# Minibinder variants against an archaeal YokE-like PH domain-containing protein

The target is a YokE-like PH domain-containing protein from Archaea.

Target sequence: MVKKDYKKICDEIAAISPYIRFVGVIGESGDLLAYRRRDDLVPLLNAKNTQYQFSHIAIKTDLEGFFDKNLGEIEFVWEERKKVQTISFAIKKERVWISIDKKVIRSEMLRIIDSCLPIVKKYS

Starting binder: MSEEEEDRQYRRNARKLFVWGLAEVAAIAQTLAEESGEEEAEANARYIQSLVDKVESVYGRMMNHPPQDVRA

Predicted starting complex, target first:
Amino acid sequence: MVKKDYKKICDEIAAISPYIRFVGVIGESGDLLAYRRRDDLVPLLNAKNTQYQFSHIAIKTDLEGFFDKNLGEIEFVWEERKKVQTISFAIKKERVWISIDKKVIRSEMLRIIDSCLPIVKKYS
Amino acid sequence: MSEEEEDRQYRRNARKLFVWGLAEVAAIAQTLAEESGEEEAEANARYIQSLVDKVESVYGRMMNHPPQDVRA
Repeated sequence: MVKKDYKKICDEIAAISPYIRFVGVIGESGDLLAYRRRDDLVPLLNAKNTQYQFSHIAIKTDLEGFFDKNLGEIEFVWEERKKVQTISFAIKKERVWISIDKKVIRSEMLRIIDSCLPIVKKYS
Repeated sequence: MSEEEEDRQYRRNARKLFVWGLAEVAAIAQTLAEESGEEEAEANARYIQSLVDKVESVYGRMMNHPPQDVRA
């Protein structure tokens, strides 16, 4: 994936649903390479905890790659939390992390995932 | 929470992640040593080194650069 594509991915994913709170492209070191934040977002994480979340994702996804030889690579991860839902996608060296309003029902979450996958594949 | 308290927690989180990441790398290295033969040794060593490099680069990013003013 090339640098000019990072923001384009964020904008395309953000357009899938008005309930998408935040889309970020996370580099190998946990650095935020591009993002799209919903204009009316009330943040759940301050700037330091936002970076900590991305740093944690960067390490965790690499460590879990230990199993790729046997299980294949992770295509997506969906977390259903008490206050928010998240989806992340594994692409080569980067990760896409998406934050979504808690109220979104699971069928809509699946539609969002299905809409994201061709976008992620296009830029892989 | 004051800005100084937030900074101390951020630095603590960076250290926790570093220690956790290296512990996980060590567990992977032990598993590879127990289950792999000589023909895999060079590839395994390079893989383990890449995981260590990753843990170090993530730690360096947190400790040596202020976080972007981006809130999720």

All structures and binding outcomes described here are computed predictions, not measurements.

## Trial 1: Positions 47, 51 and 67

With leucine in place of Tyr47, isoleucine in place of Leu51 and arginine in place of Pro67, the binder is predicted to underperform the starting design. Pro67, in its C-terminal loop, rests against target Lys48 and Gln51, whereas arginine finds no lasting partner. Both helix 2 positions also lose contact around target Asp62. New polar contacts elsewhere apparently fail to compensate, though no single mutation can be blamed.

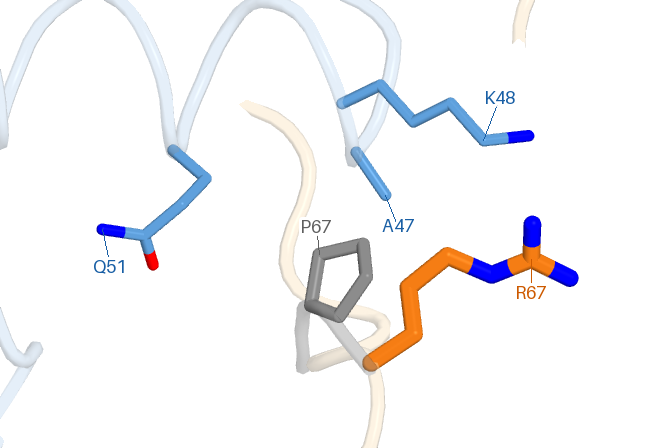
Arginine (orange) in place of binder Pro67 (gray), with target Ala47, Lys48 and Gln51 in blue. Each close-up shows one of several predicted models, with close polar atoms joined by dashes; some don't hold up in repeat predictions, and the text doesn't count them.

## Trial 2: Position 10

Serine in place of Tyr10 appears detrimental to predicted binding. The tyrosine, on helix 1, lies against target Lys48 and Gln51, while serine only grazes Lys48. It is probably too short to cover this patch.

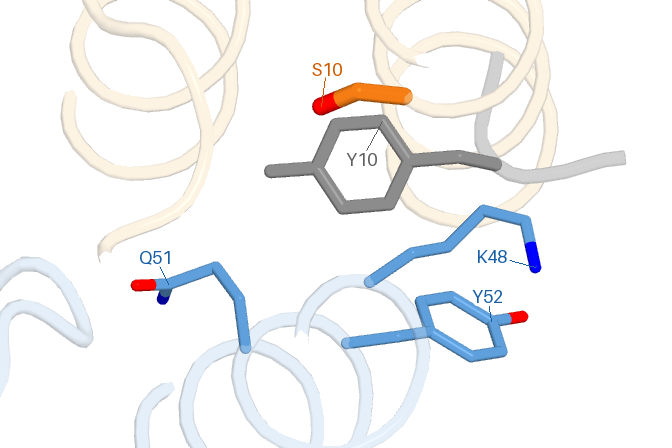
Serine in place of binder Tyr10, with target Lys48, Gln51 and Tyr52.

## Trial 3: Position 32

Within the binder, proline in place of Leu32 leaves predicted affinity about the same. Helix 1 loses a contact with target Phe66, suggesting that this contact contributes little. The starting design is retained.

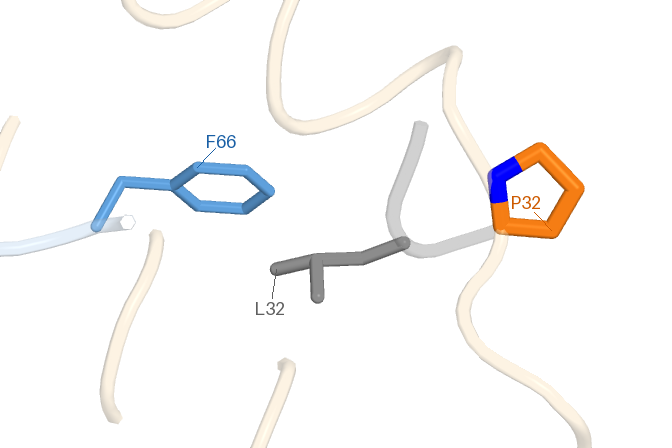
Proline in place of binder Leu32, with target Phe66.

## Trial 4: Positions 61, 68 and 71

Prediction puts a variant with asparagine in place of Arg61, aspartate in place of Gln68 and tyrosine in place of Arg71 level with the starting design. Asn61 gains a hydrogen bond to the backbone of target Ser29. Position 71 still touches target Pro43, Asn46 and Ala47 but loses its backbone hydrogen bond to Arg37. These effects may cancel, and the mutations are not kept.

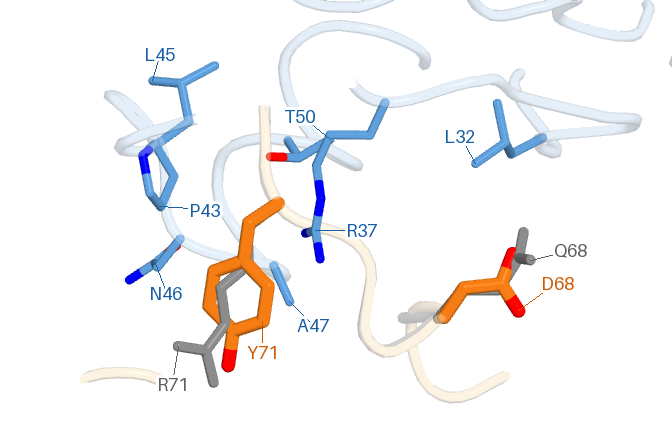
Tyrosine and aspartate in place of binder Arg71 and Gln68, with target Leu32, Arg37, Pro43, Asn46 and Ala47.

## Trial 5: Position 24

Once asparagine stands in place of Glu24, the binder is predicted to hold the target more tightly. Both residues meet target Leu63 from helix 1, and a neutral amide may be easier to accommodate beside leucine than a charged carboxylate. Elsewhere, binder Gln68 gains a hydrogen bond to the target backbone at Leu32, while binder Lys54 loses one at Ala58. Asn24 is carried forward.

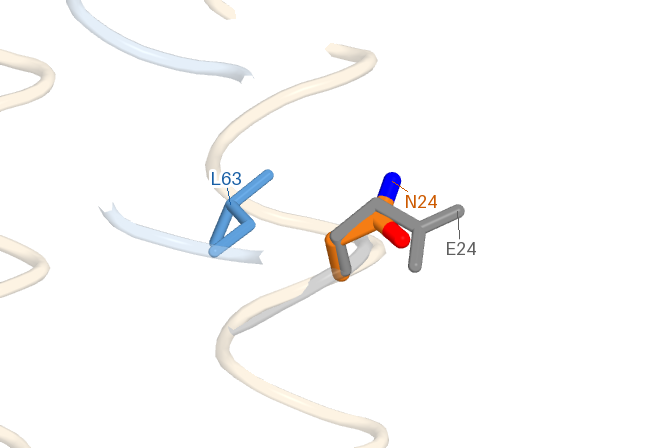
Asparagine in place of binder Glu24, with target Leu63.

## Trial 6: Position 13

With leucine in place of Asn13, the binder is predicted to fall far behind the best design so far. Both side chains contact target Tyr52 from helix 1, but the hydrogen bond from binder Gln68 disappears. Leucine is only somewhat larger than asparagine, so losing the polar amide may be what matters.

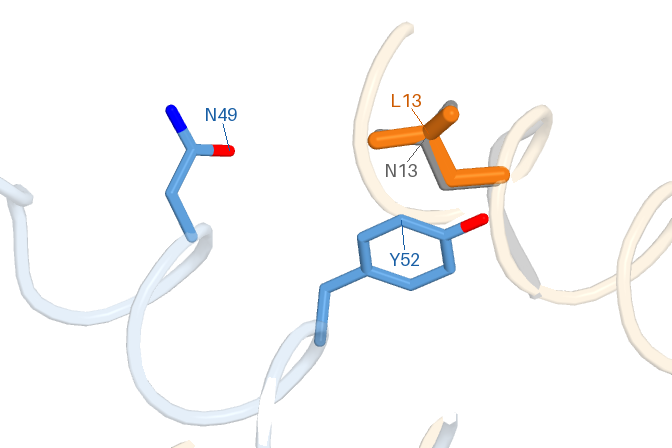
Leucine in place of binder Asn13, with target Asn49 and Tyr52.

## Trial 7: Position 18

Arginine in place of Phe18 appears beneficial to predicted binding. Neither residue at this helix 1 position touches the target consistently, so the contacts do not explain the gain. Arginine may suit a solvent-facing site better than a hydrophobic ring does. Arg18 is carried forward with Asn24.

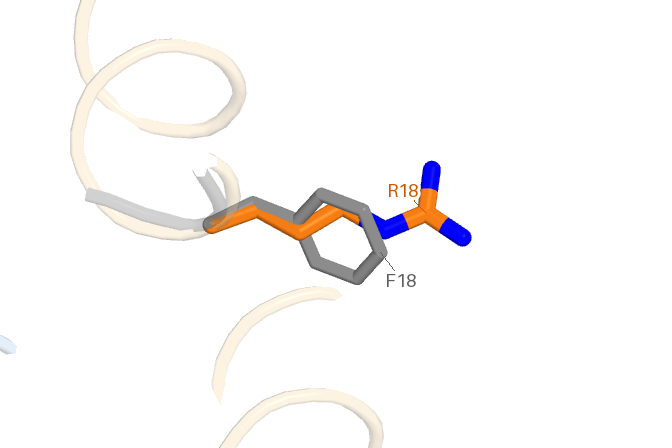
Arginine in place of binder Phe18, with no target residue close enough to show.

## Trial 8: Positions 3, 13 and 71

Together, leucine in place of Glu3, tyrosine in place of Asn13 and proline in place of Arg71 sharply decrease the binder's predicted affinity. Position 3 still brushes target Lys48, and position 13 still meets target Tyr52. Pro71 lacks arginine's contacts with target Arg37 and Ala47, and binder Ala72 trades a backbone hydrogen bond with target Leu44 for packing against Thr50. This trial alone cannot apportion the loss.

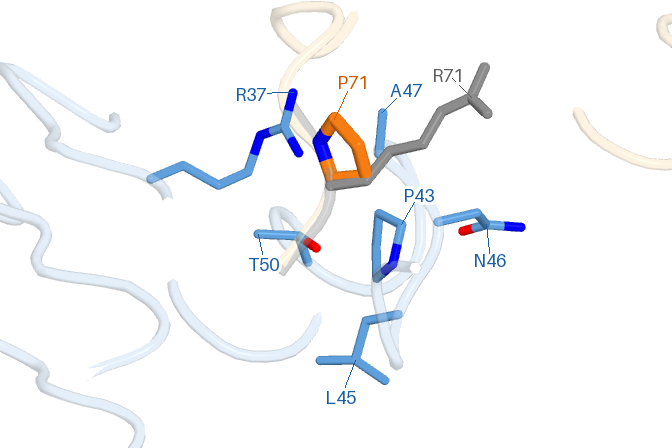
Proline in place of binder Arg71, with target Arg37, Pro43, Asn46 and Ala47.

## Trial 9: Position 13

Modelling tyrosine alone in place of Asn13 puts the variant far below the best design so far. Contact with target Tyr52 persists, while binder Gln68 loses its hydrogen bond. This mutation could therefore account for the previous result without either companion.

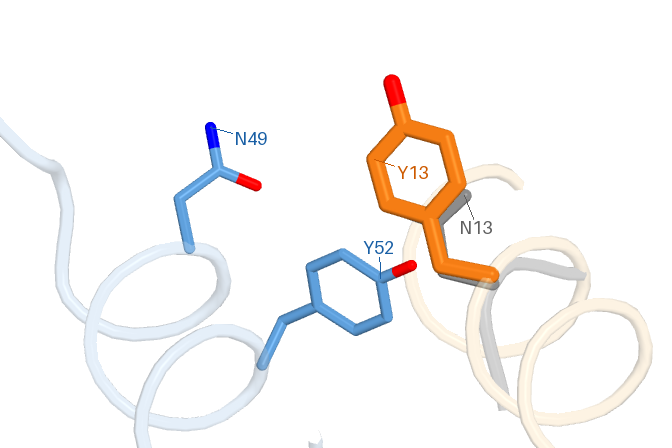
Tyrosine in place of binder Asn13, with target Asn49 and Tyr52.

## Trial 10: Positions 13, 24 and 61

Once it carries threonine in place of Asn13, aspartate in place of Asn24 and histidine in place of Arg61, the binder is expected to bind far more loosely. His61 lacks arginine's salt bridge to target Asp31, Asp24 returns a negative charge beside target Leu63, and Thr13 removes the amide beside target Tyr52. Binder Gln68 and Arg71 also lose hydrogen bonds. Any of these changes could contribute.

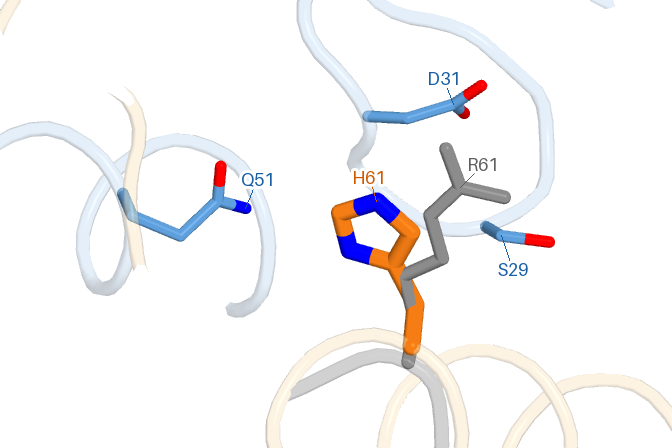
Histidine in place of binder Arg61, with target Ser29, Asp31 and Gln51.

## Trial 11: Position 48

With valine in place of Ile48, the binder is predicted to roughly match the best design so far. This helix 2 position makes no lasting target contact in either form, consistent with tolerance of a slightly smaller hydrophobic residue. The mutation is not kept.

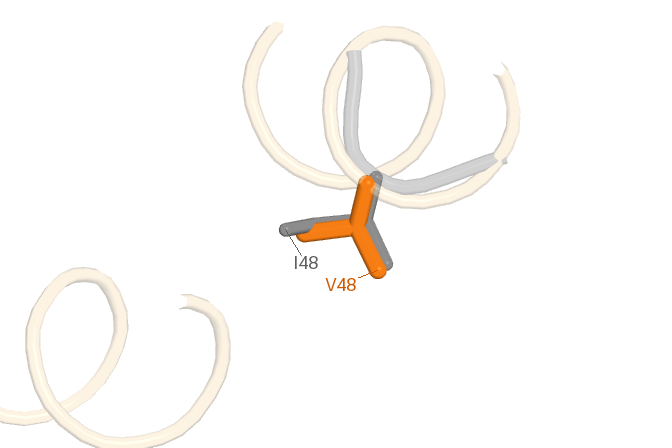
Valine in place of binder Ile48, with no target residue near enough to draw.

## Trial 12: Position 19

Lysine in place of Val19 appears inconsequential for predicted binding. Neither residue engages the target steadily from helix 1, and an added contact between binder Thr31 and target Phe66 brings no evident benefit. Val19 stays.

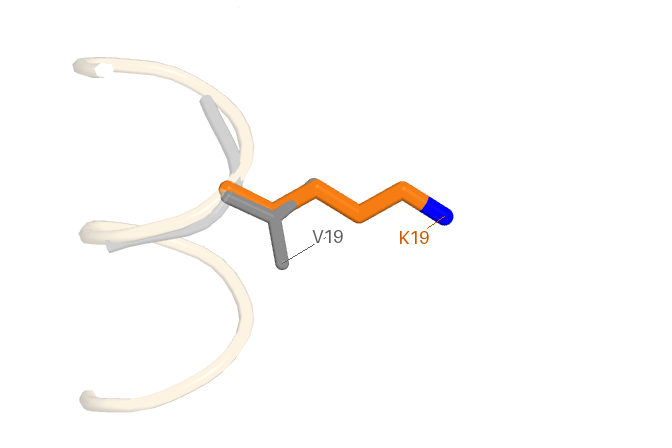
Lysine in place of binder Val19, with no target residue close enough to show.

## Trial 13: Position 13

Within the binder, tryptophan in place of Asn13 greatly decreases predicted affinity. The indole still touches target Tyr52, so the contacts offer no explanation. Its bulk may fit the site poorly, although the smaller leucine also fares badly.

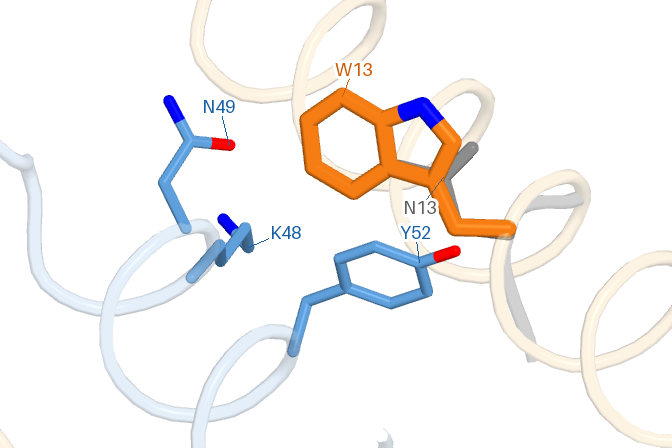
Tryptophan in place of binder Asn13, with target Lys48, Asn49 and Tyr52.

## Trial 14: Position 13

Modelling valine in place of Asn13 puts the variant far below the best design so far. Valine keeps the contact with target Tyr52, while binder Gln68 loses its hydrogen bond. Because small and large replacements both suffer, the site probably favors asparagine's particular shape and polarity.

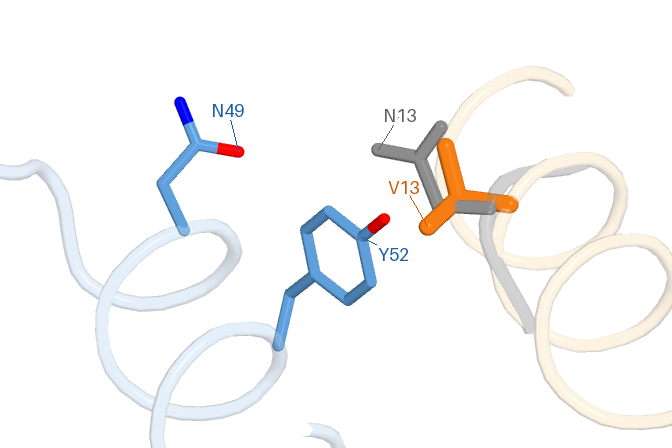
Valine in place of binder Asn13, with target Asn49 and Tyr52.

## Trial 15: Positions 3, 54 and 62

Once it has isoleucine in place of both Glu3 and Lys54, and arginine in place of Met62, the binder is predicted to bind much more loosely. On helix 2, Ile54 cannot form lysine's salt bridge to target Asp62 or its hydrogen bond to the Glu28 backbone. Arg62 leaves target Tyr52 and Ser55 to pair with Asp31, and binder Met63 takes over the vacated patch. Position 3 remains marginal. The lost polar contacts and the repacking are both plausible causes.

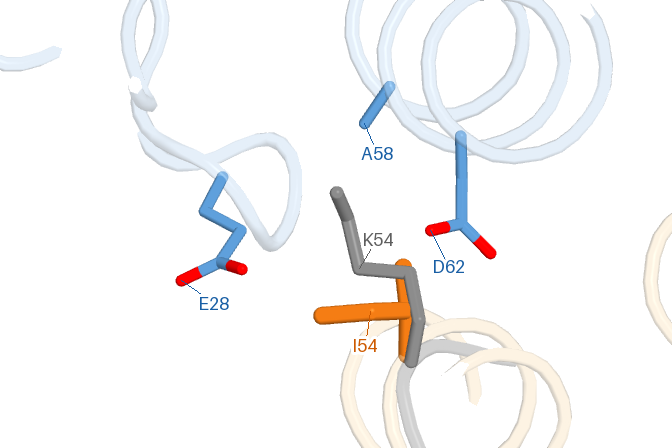
Isoleucine in place of binder Lys54, with target Glu28, Ala58 and Asp62.

## Trial 16: Positions 16, 48 and 71

With glycine in place of Lys16, valine in place of Ile48 and proline in place of Arg71, the binder is predicted to outbind the best design so far. Positions 16 and 48 make no sustained target contact before or after. Pro71 gives up a backbone hydrogen bond to target Arg37 but lies against Arg37, Pro43 and Asn46, and binder Ala72 gains packing against target Thr50. Proline may stiffen the tail favorably, but its effect is not isolated. All three mutations are kept.

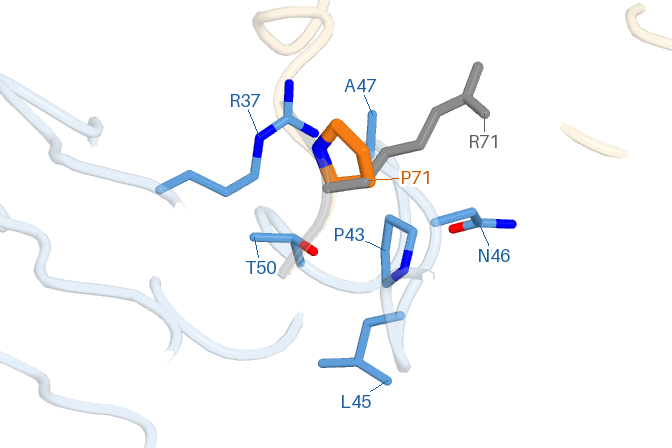
Proline in place of binder Arg71, with target Arg37, Pro43, Asn46 and Thr50.

## The best design overall

The best design combines Gly16, Arg18, Asn24, Val48 and Pro71. It is predicted to bind far better than the starting design, and its interface is modelled with confidence.

Final binder: MSEEEEDRQYRRNARGLRVWGLANVAAIAQTLAEESGEEEAEANARYVQSLVDKVESVYGRMMNHPPQDVPA

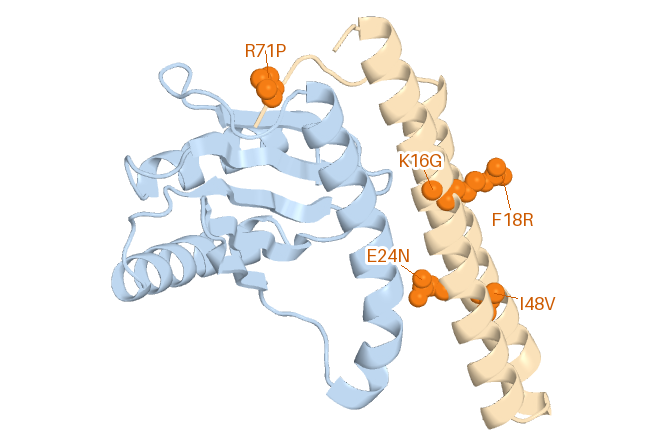
The final complex, with the target pale blue, the binder pale orange and side chains that differ from the start as orange spheres.

## What the predictions favor

On helix 1, the clearest preference is for asparagine at position 13, beside target Tyr52. Leucine, valine, tyrosine and tryptophan are all best avoided there. The predictions also favor tyrosine over serine at position 10, against target Lys48 and Gln51, and a neutral amide over glutamate at position 24, beside target Leu63. Hydrophobic binder residues Leu17 and Trp20 cover the target helix around Ile59, although neither is varied.

On helix 2, the favored design places nonpolar Val58 and Met62 around target Ser55, a positive Lys54 against target Asp62, and Arg61 near target Asp31. Replacing Lys54 and Met62 together appears risky, though their separate contributions are unknown.

In the tail, binder Pro67 meets target Lys48 and Gln51, and the small nonpolar Val70 and Ala72 meet target Phe22. The Ala72 backbone hydrogen-bonds to target Leu44, Leu45 and Thr50, an arrangement compatible with proline at position 71. Away from the interface, the predictions favor arginine over phenylalanine at binder position 18.